Shaping a nanobody against a DUF1059 protein

A leucine in a loop of the target, a DUF1059 domain-containing protein from Chloroflexota, lies among side chains from the framework and third binding loop (CDR3) of the starting nanobody. Around it, the target offers a mixture of nonpolar side chains, polar side chains and backbone groups. All structures and binding outcomes described here come from prediction, and none has been measured.

Target sequence: MPTQYVRCNWMLSLALDENGDPCRYMAQAETADDVVADVSKHIQSVHGIDPADLQNNIRAVTKPIRTKPLGTRAPGEH

Starting nanobody sequence: ELQLVESGGGLVQAGGSLTVSCAASGRISSIYQMGWSRQAPGKERELVAGITYDGLKLYADTVKGRFTISRDNAKNTLYLQMNSLKPEDTAMYYCAADIDGDYDDLVIYWGQGTQVTVSG

Residues are numbered sequentially along each chain, without an antibody numbering scheme. The leucine is target Leu14, and it meets binder Leu47, Ala96 and Ile108. Each mutant is made from the best design so far and compared with it, and its substitutions are carried forward only if predicted binding improves.

Change binder Gln33 to Ala, in CDR1, and the result is a decline in predicted binding. The glutamine hydrogen bonds to the backbone of target Met11 and Ser13, whereas alanine only grazes Ser13 and Leu14. A methyl group has neither the reach nor the polar atoms to hold that backbone, which probably explains the loss.

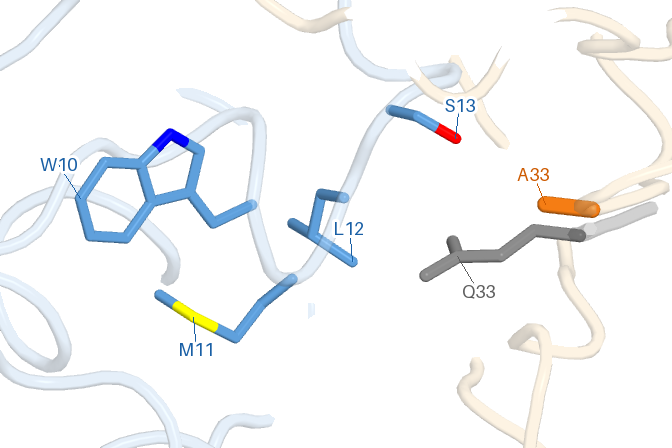
Binder Gln33 to Ala beside target Trp10, Met11, Leu12 and Ser13, with the old side chain in gray, the new one in orange and target residues in blue. Each close-up shows one of several predicted models, with close polar atoms joined by dashes; some don't hold up in repeat predictions, and the text doesn't count them.

The mutant combining Tyr53 to Ser in CDR2 with Leu106 to Phe in CDR3 is predicted to bind about as strongly as the starting design. Serine gives up the tyrosine's contact with target Val61, while phenylalanine lies against target Asn9, Ser13 and Pro22, as leucine does. The substitutions may each matter little, or their effects may cancel. The pair is not kept.

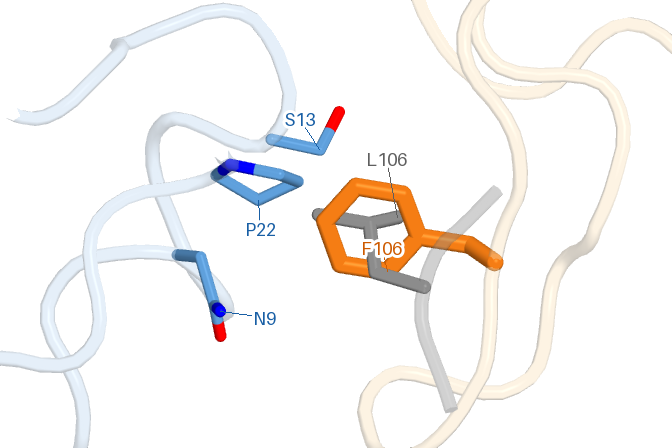
Binder Leu106 to Phe, with target Asn9, Ser13 and Pro22.

For Asp54 to Gly with Leu56 to Val, both in CDR2, the computed verdict is that binding holds steady. Glycine loses the hydrogen bond to target Asn57, and the shorter valine reaches target Asp53 but no longer Leu54. Binder Gln33 also loses its bond to the backbone of target Ser13. The contacts do not explain why these losses cost so little.

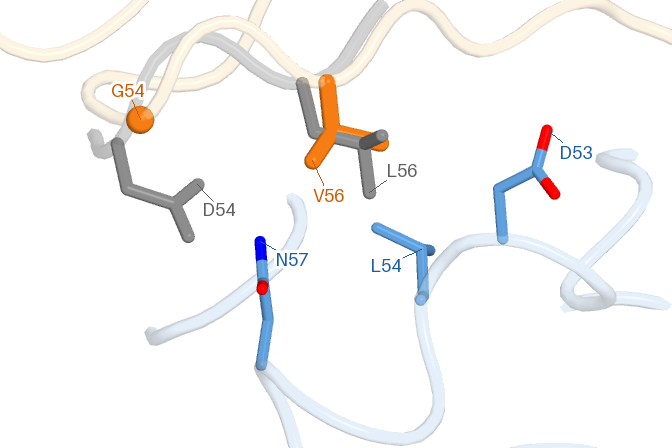
Binder Leu56 to Val and Asp54 to Gly, with target Asp53, Leu54 and Asn57.

Relative to the best design so far, Thr52 to Ala with Leu58 to Gly, again in CDR2, weakens the predicted association. The threonine only brushes target Met11, Leu54 and Asn57, and alanine makes no lasting contact. Binder Leu58 rests against target Leu54, a contact that glycine all but loses, while binder Tyr103 gains one with target Arg7. Lost nonpolar packing is a plausible cause, although the two substitutions cannot be judged separately.

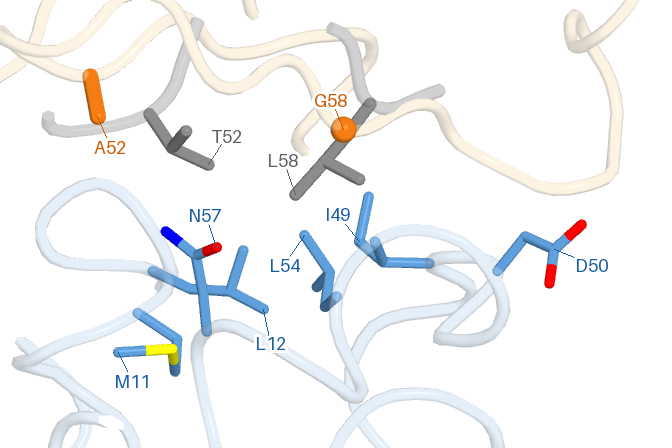
Binder Leu58 to Gly and Thr52 to Ala, with target Met11, Leu12, Ile49, Asp50, Leu54 and Asn57.

In the presence of Gly35 to Leu in CDR1 and Ala96 to Trp in CDR3, modelled binding appears greatly diminished. Both original residues lie by target Leu14, the alanine against it and the glycine just within reach. The mutant cannot be placed reliably on the target, so its contacts are unknown. The added bulk may fill the space that Leu14 needs.

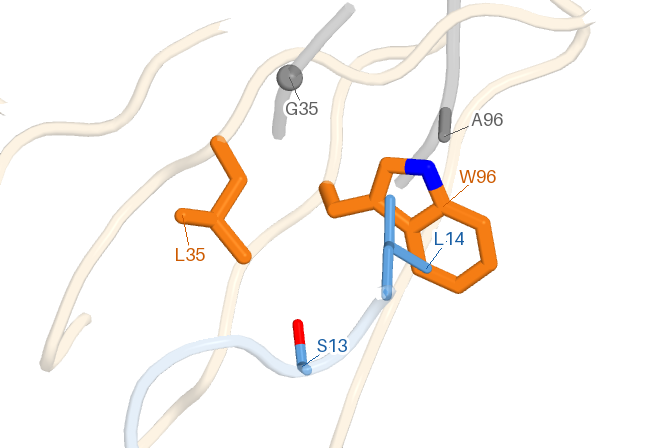
Binder Gly35 to Leu and Ala96 to Trp, with target Ser13 and Leu14.

Asp98 to Ser together with Leu106 to Phe, both in CDR3, yields a binder expected to grip the target more firmly. Serine keeps the aspartate's hydrogen bond to target Ser13 with a smaller, uncharged side chain. Phenylalanine retains contact with target Asn9 and Ser13 and exchanges Pro22 for Trp10. Nearby, binder Tyr32 comes to rest on target Ser13, and binder Tyr103 leaves target Trp10.

Removing a charge may lower the cost of shedding water at this loop, and an aromatic ring is a reasonable neighbor for tryptophan. Neither substitution is tested alone, so the credit belongs to the pair. Both are carried forward in the new best design so far.

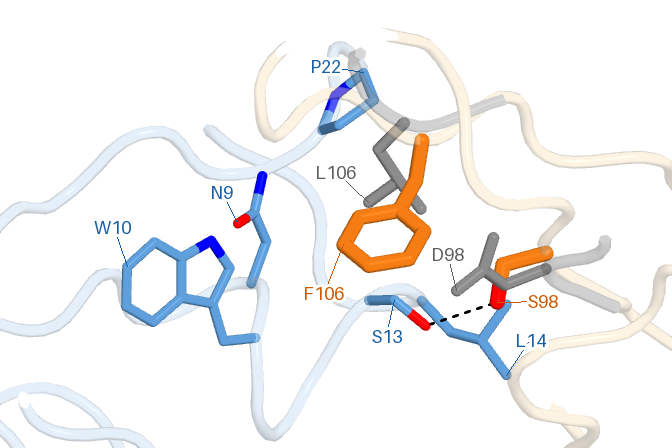
Binder Leu106 to Phe and Asp98 to Ser, with target Asn9, Trp10, Ser13, Leu14 and Pro22.

Introduce Gly35 to Ile and what follows is a steep decline in predicted binding. Isoleucine presses on target Leu14, which glycine scarcely reaches. Binder Leu47 loses that leucine and gains target Ala15, while binder Ser98 picks up contact with Leu14. This rearrangement suggests that the branched side chain disturbs the seating of the target leucine: a new contact need not mean a better fit.

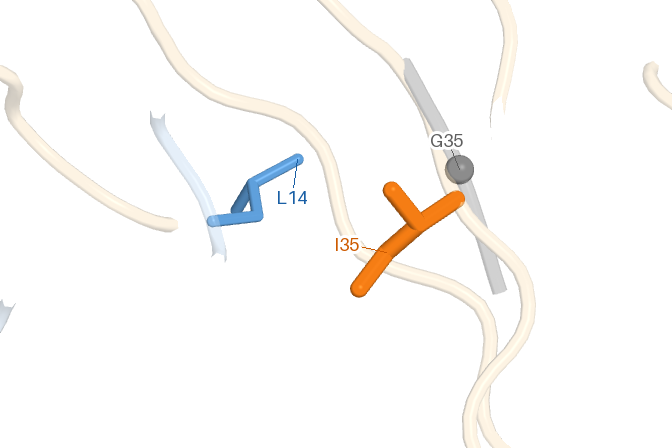
Binder Gly35 to Ile, with target Leu14.

The mutant carrying Gln33 to Tyr and Phe106 to Tyr is predicted to bind far less strongly than the best design so far. Binder Tyr33 lies against target Leu12 and Leu14 but lacks the glutamine's hydrogen bonds to Met11 and Ser13. Binder Tyr106 keeps target Trp10 and Ser13 and loses Asn9. Binder Tyr32 also leaves target Ser13. A new salt bridge from binder Asp104 to target Lys63 apparently cannot make up for the looser hold on the loop.

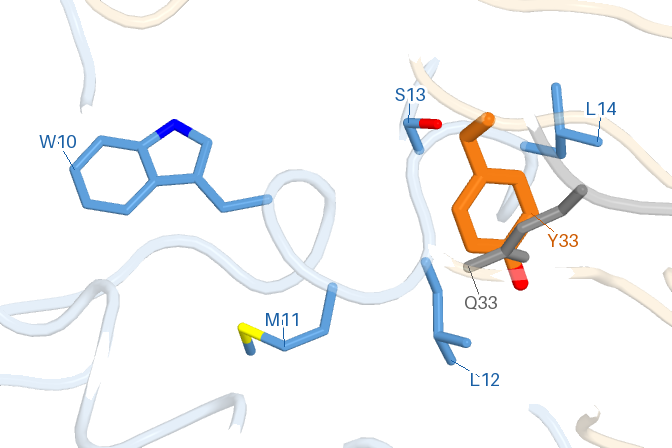
Binder Gln33 to Tyr, with target Trp10 through Leu14.

For Gln33 to Phe alone, the computed verdict is that binding worsens. The ring contacts target Leu12 and Leu14, but cannot reproduce the glutamine's hydrogen bonds to target Met11 and Ser13. Since both a small and a large nonpolar residue fall short here, the polar amide seems to matter more than the space filled.

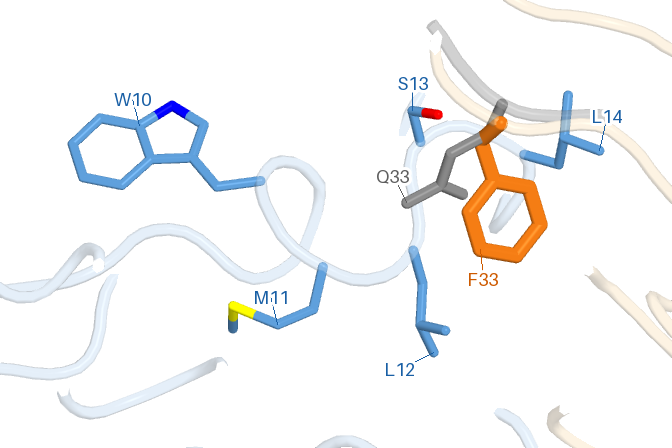
Binder Gln33 to Phe, with target Trp10 through Leu14.

Relative to the best design so far, Ile108 to Phe in CDR3 greatly weakens the predicted association. Isoleucine contacts target Leu14, while phenylalanine spreads across Ser13, Leu14, Leu16 and Pro22. The wider contact does not itself explain the result. One possibility is that the rigid ring crowds a loop that isoleucine fits comfortably.

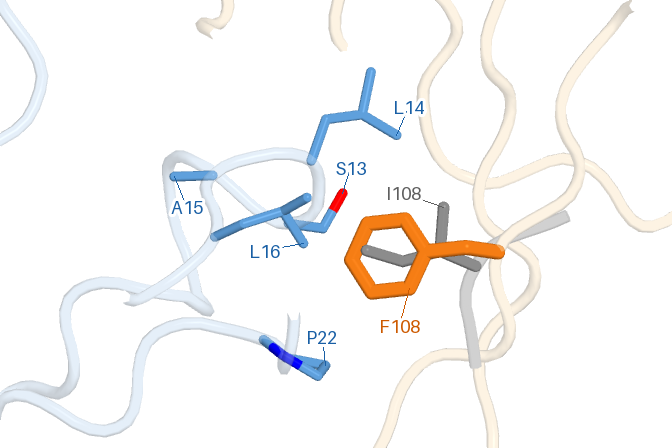
Binder Ile108 to Phe, with target Ser13, Leu14, Ala15, Leu16 and Pro22.

With Gln33 to Phe and Phe106 to Asn both present, modelled binding appears sharply diminished. Binder Phe33 again replaces hydrogen bonding with packing, here against target Leu12, Ser13 and Leu14. Binder Asn106 hydrogen bonds to target Ser13 but loses the ring's contacts with Asn9 and Trp10. Elsewhere, binder Tyr32 leaves target Ser13, and binder Asp104 forms a salt bridge with target Arg7. The decline exceeds that of Gln33 to Phe alone, suggesting that phenylalanine serves position 106 better than a small polar residue does.

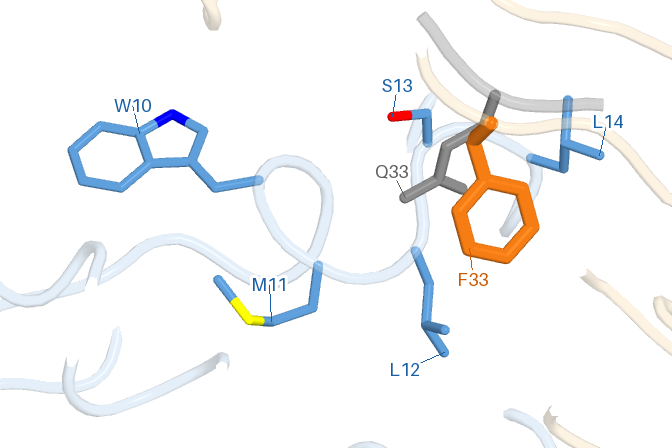
Binder Gln33 to Phe, beside target Trp10, Met11, Leu12, Ser13 and Leu14.

Leu58 to Gly combined with Phe106 to Leu yields a binder expected to grip much less firmly. Glycine abandons target Leu54, and the restored leucine at 106 touches target Pro22 in place of Trp10. Binder Asp54 loses its hydrogen bond to target Asn57, and binder Leu56 shifts from target Asp53 to Asn57. Binder Leu47 gains target Ala15, and binder Lys64 a salt bridge with target Asp53. Both mutants containing Gly58 fare poorly, which hints that this position needs a side chain, though neither isolates it.

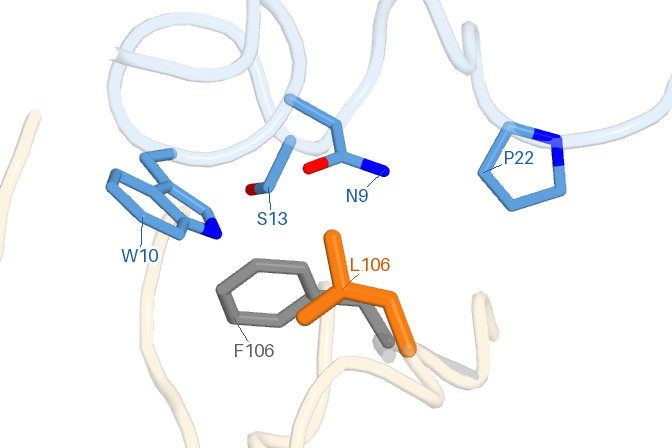
Binder Phe106 to Leu, with target Asn9, Trp10, Ser13 and Pro22.

Change Asp104 to Ile, in CDR3, and there is no appreciable shift in predicted binding. Aspartate only skims target Asn9, whereas isoleucine lies against target Arg7 and makes a backbone hydrogen bond to Asn9. Binder Ser98 also settles against target Ser13. These added contacts bring no evident benefit, and the substitution is not retained.

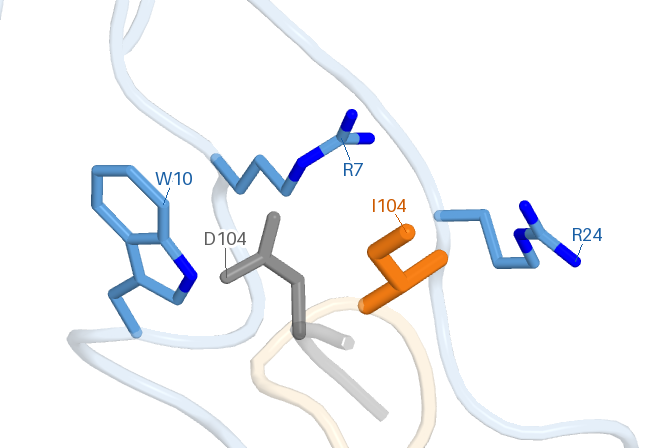
Binder Asp104 to Ile, with target Arg7, Trp10 and Arg24.

The Ser98 to Trp mutant is predicted to bind far less strongly than the best design so far. Serine hydrogen bonds to target Ser13, but with tryptophan no dependable arrangement of the complex emerges. Aspartate and serine are both accommodated here, so the likely difficulty is the size of the indole ring so close to the target loop.

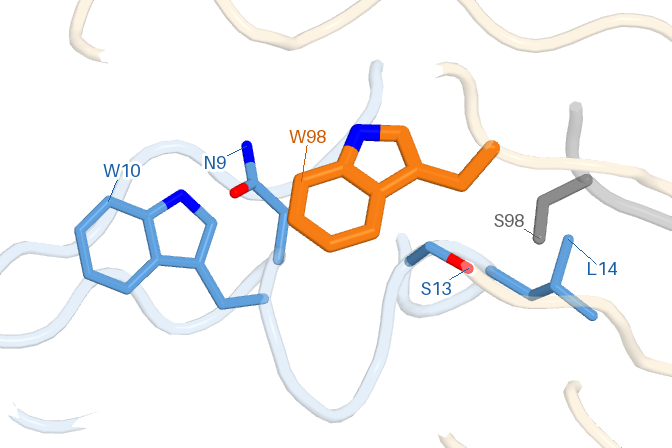
Binder Ser98 to Trp, with target Asn9, Trp10, Ser13 and Leu14.

For Leu56 to Ile, the computed verdict is essentially unchanged binding, and leucine stays. Isoleucine keeps contact with target Asp53 and loses target Leu54, just as valine does in the earlier double mutant. Together these results suggest that little depends on reaching Leu54 from this position.

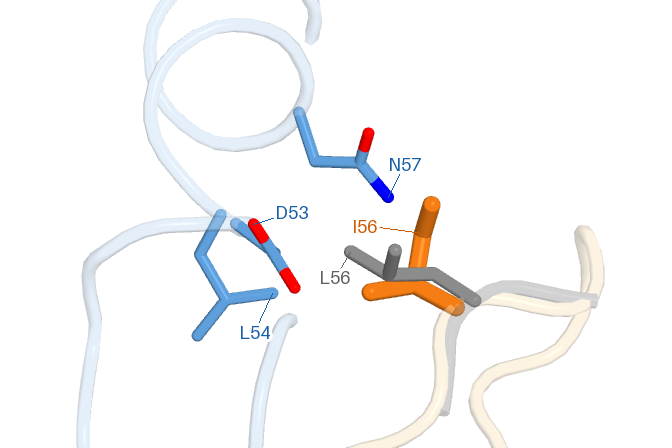
Binder Leu56 to Ile, with target Asp53, Leu54 and Asn57.

Relative to the best design so far, Leu58 to Phe strengthens the predicted association. Leucine contacts only target Leu54, while phenylalanine also reaches target Leu12 and Ile49. Binder Leu47 gains contact with target Ala15, and binder Leu56 with target Asn57. The ring appears to span a hydrophobic patch assembled from separate parts of the target chain, shielding more of it from water. Phe58 is carried forward alongside Ser98 and Phe106.

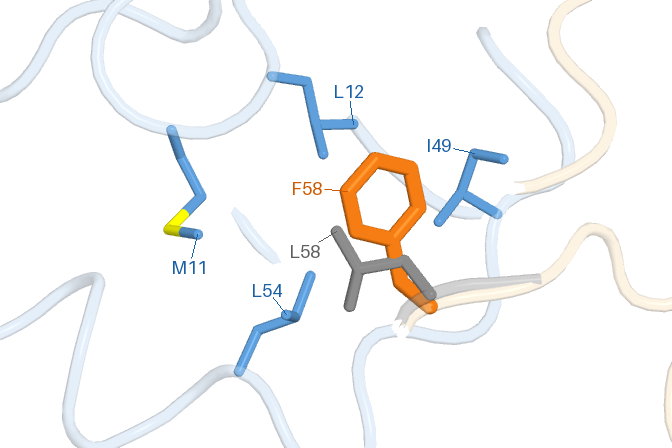
Binder Leu58 to Phe, with target Met11, Leu12, Ile49 and Leu54.

In the presence of Gly35 to Leu alone, modelled binding appears severely diminished. The new side chain turns glycine's marginal contact with target Leu14 into a direct one, while binder Gln33 loses its own contact with that residue. As with isoleucine, crowding is the likely cause. Glycine seems useful here for the room it leaves.

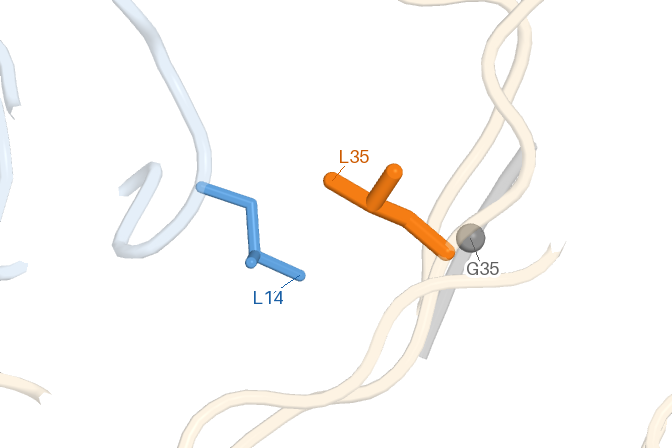
Binder Gly35 to Leu, with target Leu14.

Gln33 to Glu with Tyr103 to Glu yields a binder expected to hold the target less firmly. Binder Glu33 hydrogen bonds to target Ser13, including its backbone, but loses the Met11 backbone and the contact with Leu14. In CDR3, Glu103 gives up the tyrosine's packing and hydrogen bond at target Gly76, and binder Leu56 separately loses target Asn57. Charged glutamate cannot donate a hydrogen bond as glutamine can, which may contribute, but either substitution could be responsible.

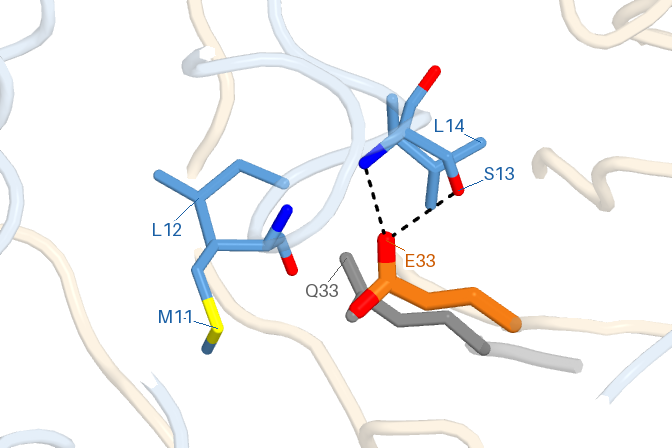
Binder Gln33 to Glu, with target Met11, Leu12, Ser13 and Leu14.

Introduce Gln33 to Glu with Asp54 to Lys and the result is a decline in predicted binding. Glutamate again holds target Ser13 while losing Met11 and Leu14. Lysine lies against target Asn57 without the aspartate's hydrogen bond, and binder Leu56 loses target Leu54. The recurring loss at Met11 is consistent with a need for a donor at binder position 33, although glutamate is never tested alone.

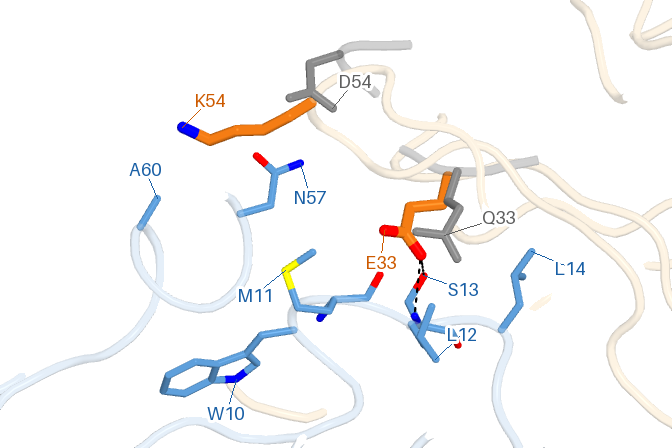
Binder Gln33 to Glu and Asp54 to Lys, with target Trp10 through Leu14, Asn57 and Ala60.

The best design overall carries Leu58 to Phe, Asp98 to Ser and Leu106 to Phe. It is predicted to bind far better than the starting nanobody, and its interface is modelled with confidence.

Final nanobody sequence: ELQLVESGGGLVQAGGSLTVSCAASGRISSIYQMGWSRQAPGKERELVAGITYDGLKFYADTVKGRFTISRDNAKNTLYLQMNSLKPEDTAMYYCAASIDGDYDDFVIYWGQGTQVTVSG

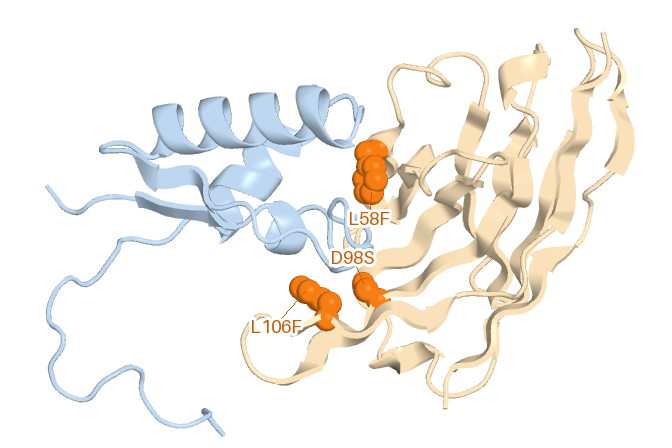
The whole final complex, with the target in pale blue, the binder in pale orange and the side chains that differ from the start as orange spheres.

The predictions favor a binder that leaves room for target Leu14 and hydrogen bonds to the loop leading up to it. Binder Leu47, Ala96 and Ile108 provide the leucine's nonpolar surroundings, and Gly35 appears to keep the space open. Gln33 holds the backbone of target Met11 and Ser13, and every mutant that replaces it is predicted to bind less well. Beside target Ser13, the favored combination is a small, neutral serine at binder position 98 with phenylalanine at 106. The clearest place for added bulk is position 58, where an aromatic ring covers target Leu12, Ile49 and Leu54.

Further contacts persist from the start but go untested: binder Tyr59 and Asp61 pair backbones with target Asp50 and Gly48, binder Lys64 forms a salt bridge with target Asp50, and binder Trp110 rests on target Leu16. Binder positions 56 and 104 appear tolerant of the substitutions tried. What the predictions disfavor is bulk at 35, 98 or 108, loss of the amide at 33 and, less certainly, removal of the side chain at 58. Extra contact with this target is expected to help only where there is room for it and the hydrogen bonds to the loop survive.